Changing a nanobody's contacts with profilin, one variant at a time

The target is profilin from Parachela, in a sequence that may be one domain of it: MSWQDYVNNNLLGTGTCTGAAIAGHDGNIWAEGGDIAGRVTQAELTKISNAFNDPSGFQADGVRIGGDRYIYLTSDGTVMRIKKGAGGAIIVKTGQAIILATYNDTIQPGQCSVVVEKLGDYLKSVGY
The starting nanobody, numbered straight along its chain: EVQLVESGGGLVQAGGSLRLSCVASGITISDDILAWYRQPPGNERDWVATISEDFLNYADSVKGRFTVSRDNAKNTLYLQMNSLEPEDTATYYCWDFLTQIWGQGTLVTVSS

Folding the sequences together gives this model.
Amino acid sequence: MSWQDYVNNNLLGTGTCTGAAIAGHDGNIWAEGGDIAGRVTQAELTKISNAFNDPSGFQADGVRIGGDRYIYLTSDGTVMRIKKGAGGAIIVKTGQAIILATYNDTIQPGQCSVVVEKLGDYLKSVGY
Amino acid sequence: EVQLVESGGGLVQAGGSLRLSCVASGITISDDILAWYRQPPGNERDWVATISEDFLNYADSVKGRFTVSRDNAKNTLYLQMNSLEPEDTATYYCWDFLTQIWGQGTLVTVSS
């Protein structure tokens, strides 16, 4: 199973996400797909990874994904939730990875959250 | 050992119905995310539907015609396919989110 298979099957292929990326904590993209592919950057993902320890910059300035500004809502050190209009994103940080998924106004945030968190828990259980 | 075994495929006329089954062993489906995919002849595998404890989603092409359900006591996932069209012809696979395992597939052929 490749990292691209996780993006394609576990995120995009569940009907709960319109874009997705999996990256290391250094922002290096392991796989990407959907509406953020080719747009989300290493710099953006690095900043997201670091913000789990200190989200104060995101509270003030919002979160950039593919250049788009999202409003920071909450994080608990593991799961970060952000909004852009009726859409948004769910981000999970594991031991080695950042899982990012975006959703639009046809998807309930809780559905996206279930999928991203379940993948995050699985990756943690197998050493990532 | 985790296994997923699909059954219920066959030949059906357009407008007809079929129910597919996916029997799981080695996992408990009640707290899992499970999906149906299909692979039309000569094409890539396409997502059909996903079921979890919390939600149920369908691809636009099957909404209103297909219904996913599960029987936790039998550890079985179902796909009820109604109003079948020739473009629904494909090998149908079930897939387990947690283990990443695919079933072997069951062929559905819809004739006009």
């Amino acid at each position: 199973m490749s990292w691209q298979d996780y993006v394609n099957n576990n995120l995009l292929g569940t009907g709960t996400c319109t874009g997705a990326a999996i990256a290391g904590h250094d922002g290096n993209i392991w796989a990407e797909g959907g509406d953020i592919a080719g747009r989300v950057t290493q710099a953006e993902l690095t900043k997201i990874s670091n913000a789990f320890n200190d989200p104060s910059g995101f509270q003030a300035d919002g979160v950039r994904i593919g250049g788009d500004r999202y409003i920071y809502l909450t994080s608990d050190g593991t799961v970060m939730r952000i909004k852009k209009g009726a859409g948004g994103a769910i981000i999970v940080k594991t031991g080695q990875a950042i899982i990012l998924a975006t959703y639009n106004d046809t998807i309930q945030p809780g559905q996206c959250s279930v999928v991203v968190e379940k993948l995050g828990d699985y990756l943690k259980s197998v050493g990532y | 050992e985790v296994q997923l075994v699909e059954s219920g495929g066959g030949l059906v006329q357009a407008g007809g119905s079929l129910r597919l089954s996916c029997v799981a062993s080695g996992i408990t489906i009640s707290d899992d995310i499970l999906a149906w995919y299909r692979q039309p002849p000569g094409n890539e595998r396409d997502w059909v539907a996903t079921i979890s404890e919390d939600f149920l989603n369908y691809a636009d092409s099957v909404k209103g015609r297909f219904t996913v359900s599960r029987d936790n006591a039998k550890n079985t996932l179902y796909l009820q396919m109604n109003s079948l069209e020739p473009e629904d012809t494909a090998t149908y696979y079930c897939w387990d989110f947690l283990t990443q395992i695919w079933g072997q597939g069951t062929l559905v052929t819809v004739s006009s």
Every structure and every outcome here is computed; no binding measurement enters, so each effect is a prediction.

What happens if the variant D31Q/D54Q/F55S/N57S trims the binder's first two loops? In the starting design, Asp31 only grazes the target's Lys118, and Asp54 packs on its Val114. Phe55 lies against target residues Thr16, Gln111, Val114 and Val115, while the Asn57 side chain hydrogen-bonds to the backbone of Thr14 and Gly15.

Prediction: the variant is a poorer predicted binder, and the starting design remains the incumbent. The model gives no reliable pose, so the new contacts cannot be read. Replacing a large aromatic ring with small, polar serine probably costs packing, but four mutations change together.

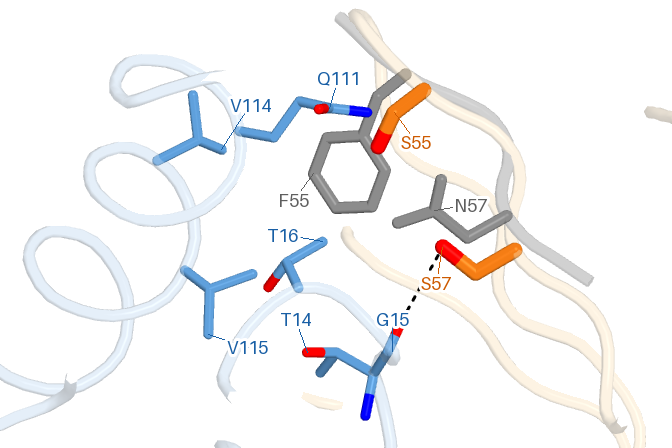
F55S and N57S near target residues Thr14, Gly15, Thr16, Gln111, Val114 and Val115; old side chains are gray, new ones orange and the target's blue. In every panel, a dashed line is a polar contact in that particular model; only those that persist from model to model count as bonds in the text.

Can other large or greasy side chains do the same work, as in I33T/D54E/F55W/F97L? Ile33 packs on the target's Lys118, and Asp54 and Phe55 sit as before. Phe97, in the third loop, packs on target residues Asn10, Thr14, Val115, Lys118 and Leu119, and its backbone hydrogen-bonds to Asn10.

Prediction: this is a far poorer predicted binder, so the incumbent stays. Its pose is too uncertain to show what replaces those contacts. Losing the aromatic ring at 97 may hurt, though the other three mutations could share the blame.

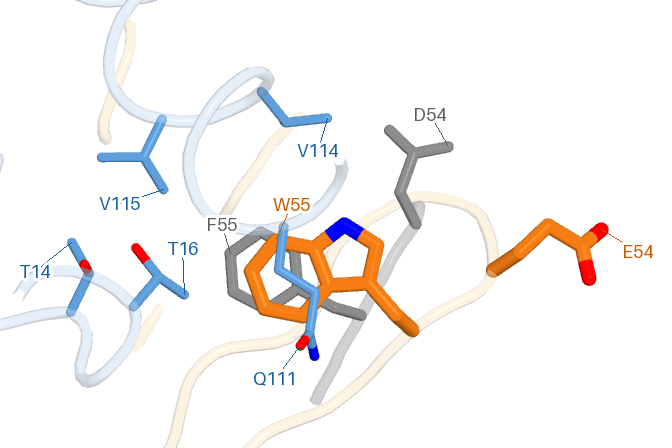
F55W and D54E, with the target's Thr14, Thr16, Gln111, Val114 and Val115.

Does E53D/L98Y help? Glu53 has no steady contact with the target, and Leu98 only brushes the target's Lys118 and Tyr122.

Prediction: the variant is a better predicted binder and becomes the incumbent. Tyr98 now packs on Lys118 and Tyr122, while Asp53 still has no steady contact. Tyr37 loses its hydrogen bond to the backbone of the target's Asn9. The likely gain is the broader aromatic surface at 98, though E53D is not tested separately.

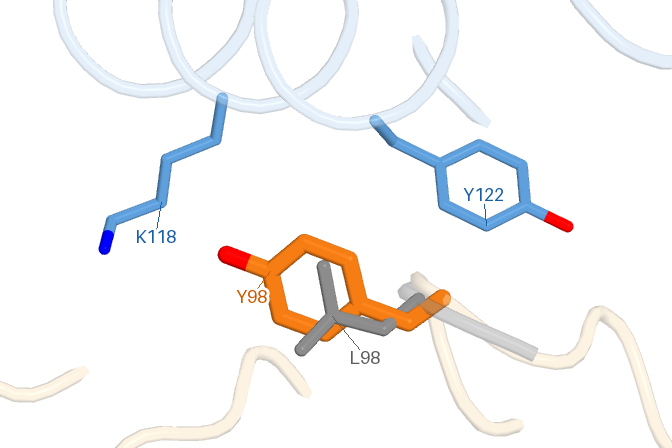
L98Y beside the target's Lys118 and Tyr122.

What does F55Y/L56A do to the second loop? Phe55 still packs on the target's Thr16, Gln111, Val114 and Val115; its neighbor Leu56 makes no steady contact.

Prediction: it is a far better predicted binder and the new incumbent. Tyr55 packs on the target's Gln108, Gly110, Gln111 and Val114, and the backbone of Ala56 hydrogen-bonds to Gln111. Elsewhere, the Asp31 backbone bonds to Lys118, Ile33 reaches Val115 and Asp53 packs on Val114, while Trp47 and Asp54 give up contacts. Tyrosine's hydroxyl may suit this partly polar patch better than phenylalanine does, but the two mutations arrive together.

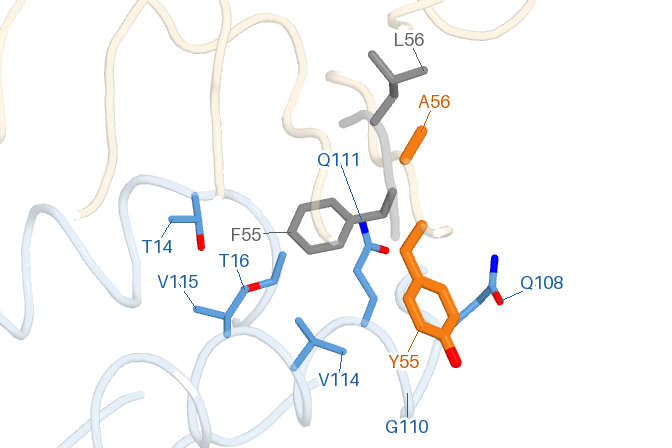
F55Y and L56A, with the target's Thr14, Thr16, Gln108, Gly110, Gln111, Val114 and Val115.

Are two polar side chains replaceable, as in N57A/Q100N? The Asn57 side chain hydrogen-bonds to the backbone of the target's Gly15. Gln100 packs on the target's Met1 and hydrogen-bonds to Asn10.

Prediction: this is a poorer predicted binder, and the incumbent holds. Ala57 merely skims the target's Thr16 and Gln111, whereas Asn100 keeps Met1 and bonds to both Asn9 and Asn10. Asp53, however, loses its packing on Val114 and its salt bridge with Lys118. That lost charge pairing is a plausible cost.

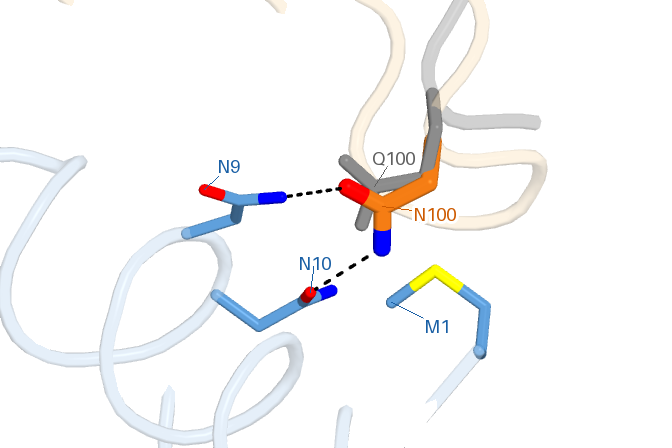
Q100N near the target's Met1, Asn9 and Asn10.

Does the hydroxyl at 55 matter? Y55F/N57Q removes it and lengthens the side chain at 57. Tyr55 packs on the target's Gln108, Gly110, Gln111 and Val114; Asn57 bonds to the backbone of Gly15.

Prediction: the variant is a far poorer predicted binder, leaving the incumbent in place. Phe55 returns to Thr16, Gln111, Val114 and Val115, and Gln57 hydrogen-bonds to Gln111. Asp53 loses its Val114 packing and Lys118 salt bridge, and Ala56 its backbone bond to Gln111. Trp47 and Asp54 regain contacts. Losing the hydroxyl may favor this older arrangement, though N57Q could contribute.

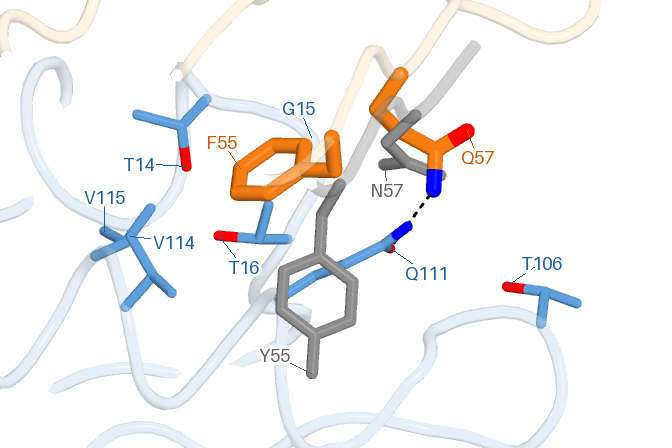
Y55F and N57Q, with the target's Thr14, Gly15, Thr16, Thr106, Gln111, Val114 and Val115.

How does the site take more polarity, through I33E/N57T/F97Y/Q100S? Ile33 packs on the target's Val115 and Lys118, Asn57 bonds to Gly15, and Phe97 keeps its five-residue contact. Gln100 touches Met1 and bonds to Asn10.

Prediction: it is a far poorer predicted binder; the incumbent is unchanged. No dependable pose emerges. A charged glutamate facing Val115 is one likely problem, but nothing separates it from the other three mutations.

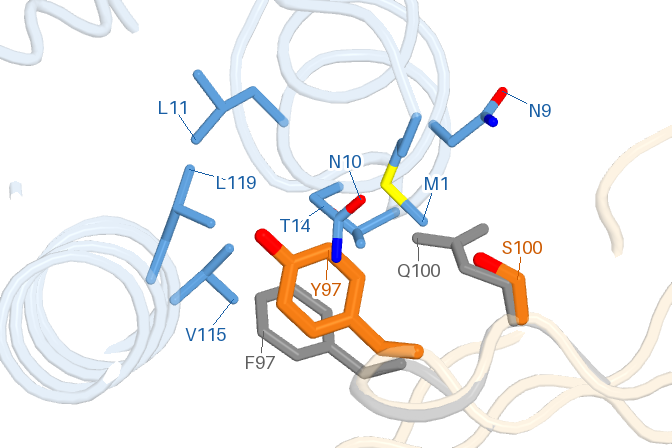
F97Y and Q100S laid onto the earlier design's pose, near the target's Met1, Asn9, Asn10, Leu11, Thr14, Val115 and Leu119.

Could an acid at 98 serve beside a lysine? D31E/Y98D tries it. The Asp31 backbone hydrogen-bonds to the target's Lys118, and Tyr98 packs on Lys118 and Tyr122.

Prediction: this is a far poorer predicted binder, and the incumbent stands. The modelled interface is not trustworthy enough to list contacts. Opposite charge near Lys118 apparently does not make up for the lost aromatic surface, although D31E may matter too.

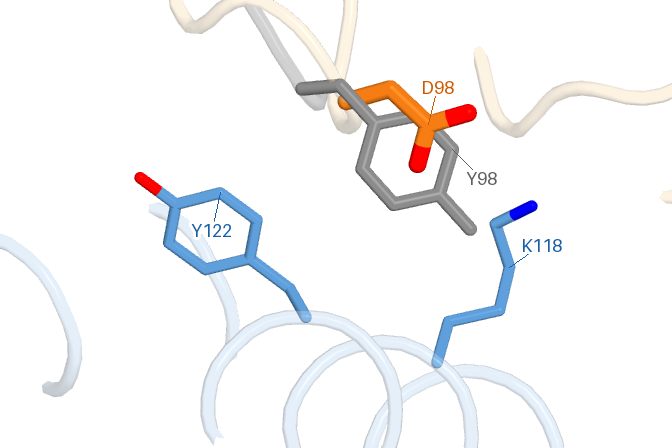
Y98D near the target's Lys118 and Tyr122.

What if polar residues become asparagines, in D31N/S52N? Asp31 offers its backbone to the target's Lys118; Ser52 lightly touches Val114 and Val115.

Prediction: the variant is a far poorer predicted binder and is not carried forward. Its pose is unresolved, and the old contacts do not explain so large a drop. Removing a negative charge near Lys118 may contribute.

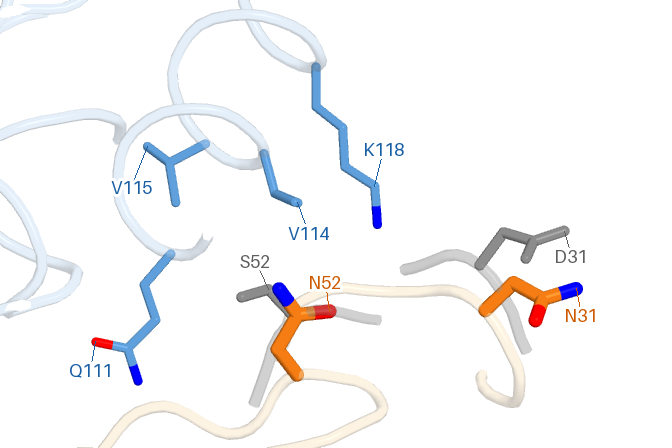
S52N and D31N, with the target's Gln111, Val114, Val115 and Lys118.

Can D31Y/Y98K move the aromatic ring from one loop to another? Asp31 bonds to the target's Lys118 through its backbone, and Tyr98 packs on Lys118 and Tyr122.

Prediction: it is a far poorer predicted binder, so the incumbent remains. Again the contacts cannot be assigned with confidence. A lysine at 98 would probably be repelled by the target's Lys118, but the two mutations are not separated.

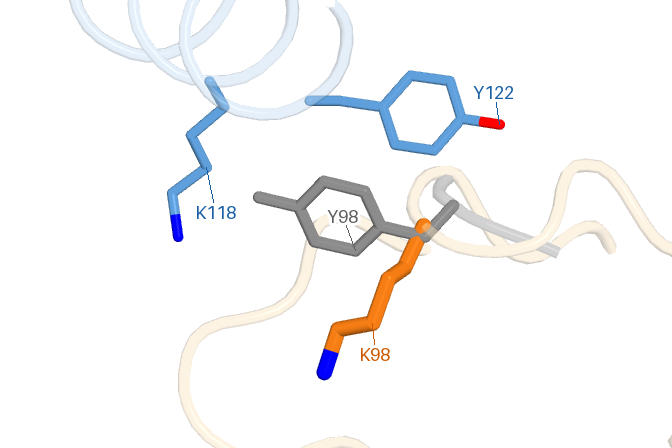
Y98K beside the target's Lys118 and Tyr122.

Will smaller side chains do in the third loop, as in F97L/Y98H? Phe97 packs on the target's Asn10, Thr14, Val115, Lys118 and Leu119, with a backbone bond to Asn10; Tyr98 covers Lys118 and Tyr122.

Prediction: the pair is a far poorer predicted binder, and the incumbent survives. The model cannot place it reliably. Both mutations reduce aromatic surface, which is the likeliest shared cause.

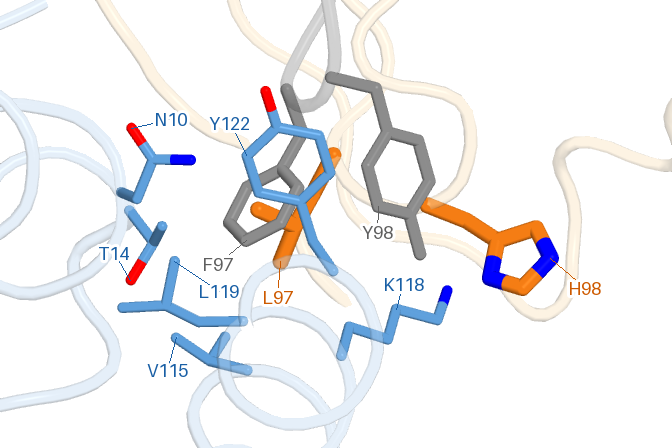
F97L and Y98H, with the target's Asn10, Thr14, Val115, Lys118, Leu119 and Tyr122.

Does the second loop accept a bulkier residue at 56, in S52A/A56L? Ser52 just meets the target's Val114 and Val115, while the Ala56 backbone hydrogen-bonds to Gln111.

Prediction: this is a far poorer predicted binder; the incumbent is kept. Ala52 lightly touches Val114 and Leu56 lightly touches Gln111, but the Ala56 backbone bond is gone, as is Asn57's bond to Gly15. Trp47 gains packing on Gly13. Leucine's bulk may disturb the loop, though S52A is present as well.

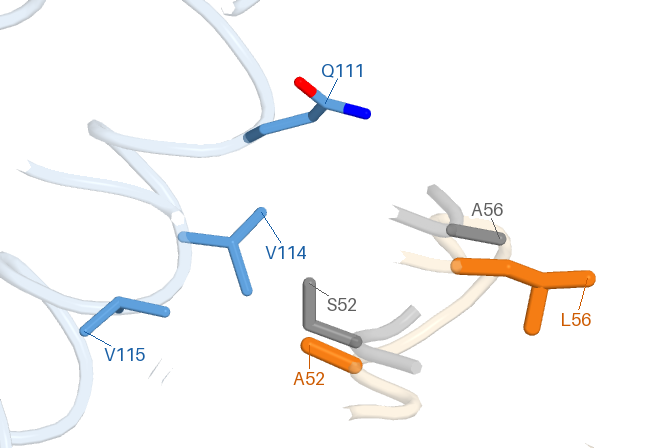
S52A and A56L near the target's Gln111, Val114 and Val115.

What follows from S52D/N57S/F97L/Q100E, which adds two acids? Ser52 lies at the edge of the target's Val114 and Val115, Asn57 bonds to Gly15, Phe97 fills its usual place, and Gln100 packs on Met1 and bonds to Asn10.

Prediction: the variant is a far poorer predicted binder and is set aside. Its pose is not credible enough to interpret. New charges near Val114, Val115 and Met1 may be unfavorable, but F97L and N57S come with them.

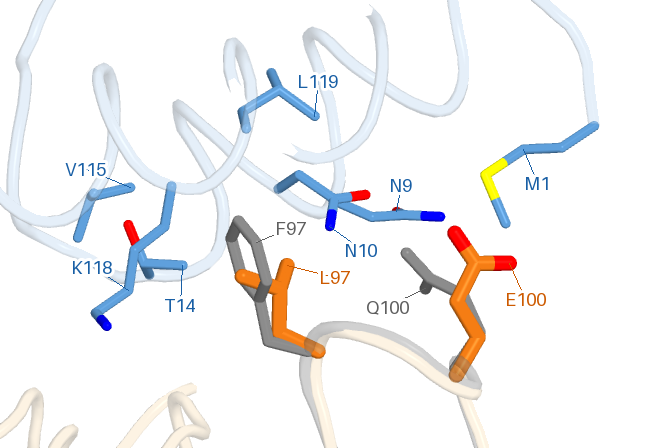
F97L and Q100E laid onto the earlier design's pose, with the target's Met1, Asn9, Asn10, Thr14, Val115, Lys118 and Leu119.

What does S52A/D54K/N57A/Q100N do? Ser52 has slight contact with the target's Val114 and Val115, and Asp54 has none that is steady. Asn57 bonds to the backbone of Gly15; Gln100 packs on Met1 and bonds to Asn10.

Prediction: it is a better predicted binder and becomes the incumbent. Ala52 keeps its slight contact, Lys54 has no steady one, Ala57 skims Gly15, Thr16 and Gln111, and Asn100 packs on Met1 without the bond to Asn10. These contacts do not explain the gain, nor can it be assigned to one mutation. Asp53 does keep its salt bridge with Lys118, unlike in N57A/Q100N alone.

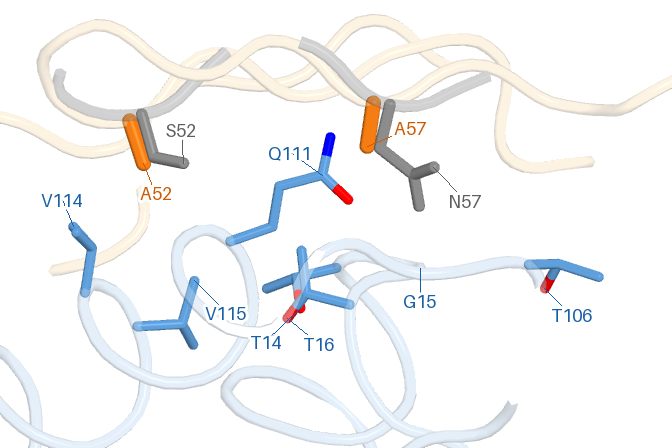
N57A and S52A, with the target's Thr14, Gly15, Thr16, Thr106, Gln111, Val114 and Val115.

Can D53F/A56S/F97S/N100W rearrange the aromatic residues? Asp53 packs on the target's Val114 and pairs with Lys118. The Ala56 backbone bonds to Gln111, Phe97 packs on Asn10, Thr14, Val115 and Leu119 and bonds to Asn10 through its backbone, and Asn100 packs on Met1.

Prediction: this is a far poorer predicted binder, and the incumbent stays. No pose is firm enough to read. Losing the charge that pairs with Lys118 is a likely cost, with three other mutations also in play.

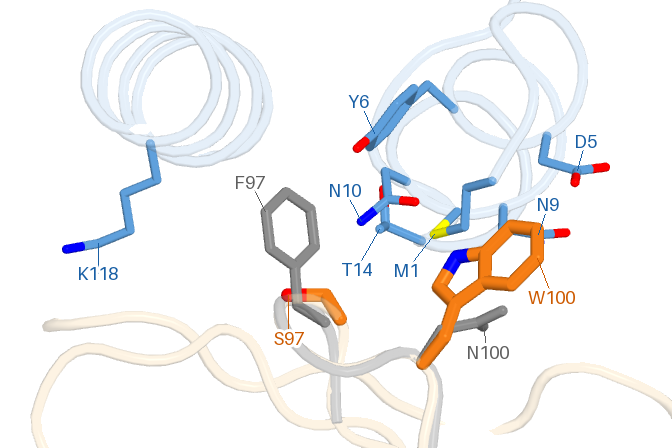
F97S and N100W laid onto the earlier design's pose, near the target's Met1, Asp5, Tyr6, Asn9, Asn10, Thr14 and Lys118.

Is the second loop improved by A56L/A57N? The Ala56 backbone hydrogen-bonds to the target's Gln111, and Ala57 lightly touches Gly15, Thr16 and Gln111.

Prediction: the variant is a poorer predicted binder, so the incumbent is retained. Leu56 hardly meets Gln111, though Asn57 hydrogen-bonds to it. Trp95 gains Asn10, and Phe97 and Tyr98 gain Lys118. These additions do not seem to repay the lost backbone bond at 56, perhaps because leucine is too bulky there.

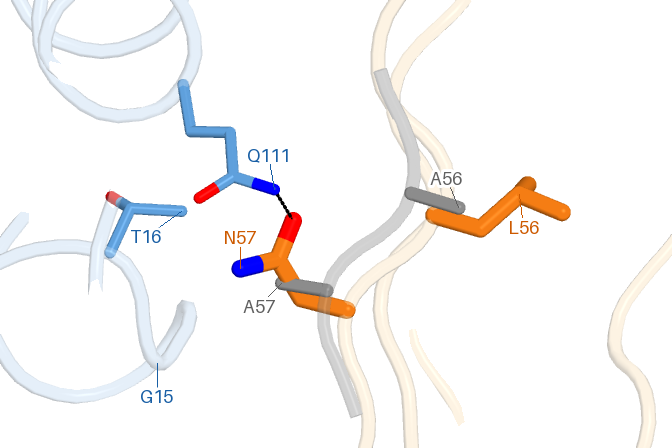
A57N and A56L, with the target's Gly15, Thr16 and Gln111.

Would a polar side chain work at 97, in A52M/F97Q? Ala52 sits lightly by the target's Val114 and Val115; Phe97 packs on Asn10, Thr14, Val115 and Leu119 and bonds to Asn10 through its backbone.

Prediction: it is a far poorer predicted binder, and the incumbent does not change. The model offers no secure pose. Polar glutamine probably suits Val115 and Leu119 less well than phenylalanine, though A52M may add to the loss.

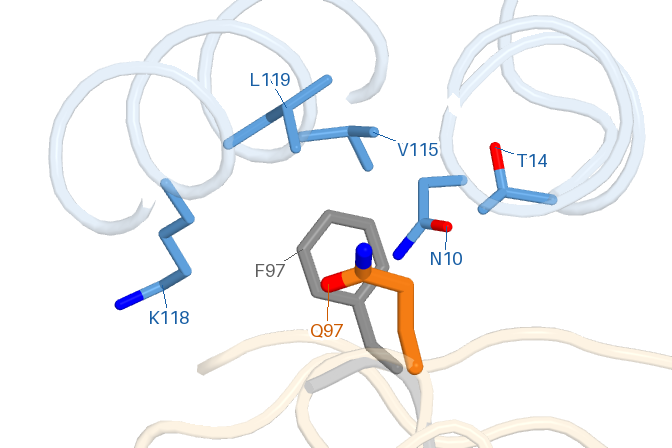
F97Q laid onto the earlier design's pose, with the target's Asn10, Thr14, Val115, Lys118 and Leu119.

How much depends on the aromatics, if Y55S/A57Q/F97G/N100Q removes two of them? Tyr55 packs on the target's Gly110, Gln111 and Val114, and Ala57 skims Gly15, Thr16 and Gln111. Phe97 keeps its packing and backbone bond, and Asn100 its contact with Met1.

Prediction: this is a far poorer predicted binder, and the incumbent is untouched. Its interface cannot be modelled with confidence. Losing two aromatic rings is the simplest explanation, though not an isolated one.

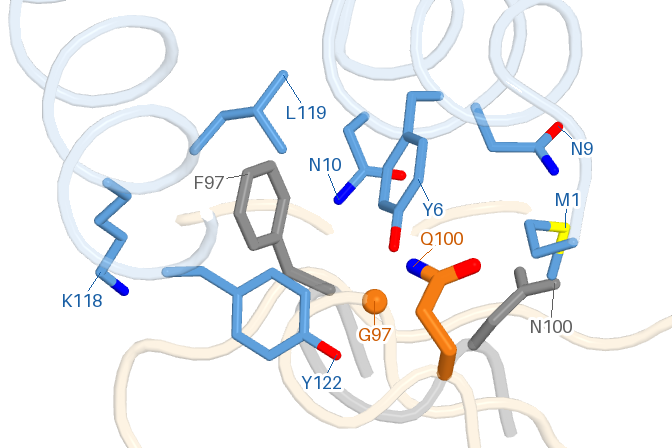
F97G and N100Q, with the target's Met1, Tyr6, Asn9, Asn10, Lys118, Leu119 and Tyr122.

The best design overall is the S52A/D54K/N57A/Q100N variant, which also carries E53D/L98Y and F55Y/L56A. It is a far better predicted binder than the start: EVQLVESGGGLVQAGGSLRLSCVASGITISDDILAWYRQPPGNERDWVATIADKYAAYADSVKGRFTVSRDNAKNTLYLQMNSLEPEDTATYYCWDFYTNIWGQGTLVTVSS

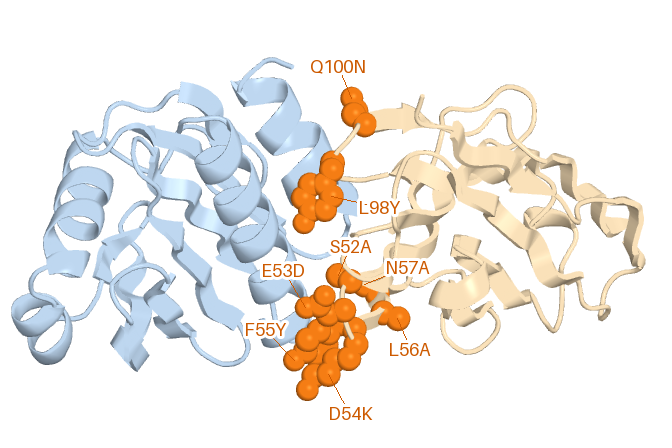
The whole complex, target pale blue and binder pale orange, with side chains that differ from the start as orange spheres.

What does this target want from a binder? The predictions favor phenylalanine at 97, against the target's Asn10, Thr14, Val115 and Leu119: leucine, tyrosine, serine, glutamine and glycine all appear in far poorer variants, though never alone. They favor tyrosine at 98, beside Tyr122, over aspartate, lysine or histidine, and tyrosine at 55, against Gly110, Gln111 and Val114, over phenylalanine or serine. Aspartate at 53 can pair with Lys118, and small alanine at 56 lets the backbone bond to Gln111; leucine there accompanies poorer predictions twice.

Ile33 packs on Val115 and Lys118, and aspartate at 31 is best left alone, though its replacements never isolate its role. Trp47, Thr50 and Trp95 also hold contacts but are never mutated. Positions 57 and 100 depend on their surroundings: alanine and asparagine there accompany both a poorer and a better prediction. What the predictions advise against is trading the aromatics at 55, 97 and 98 for small, polar or charged residues, adding bulk at 56, or giving up the acid at 53.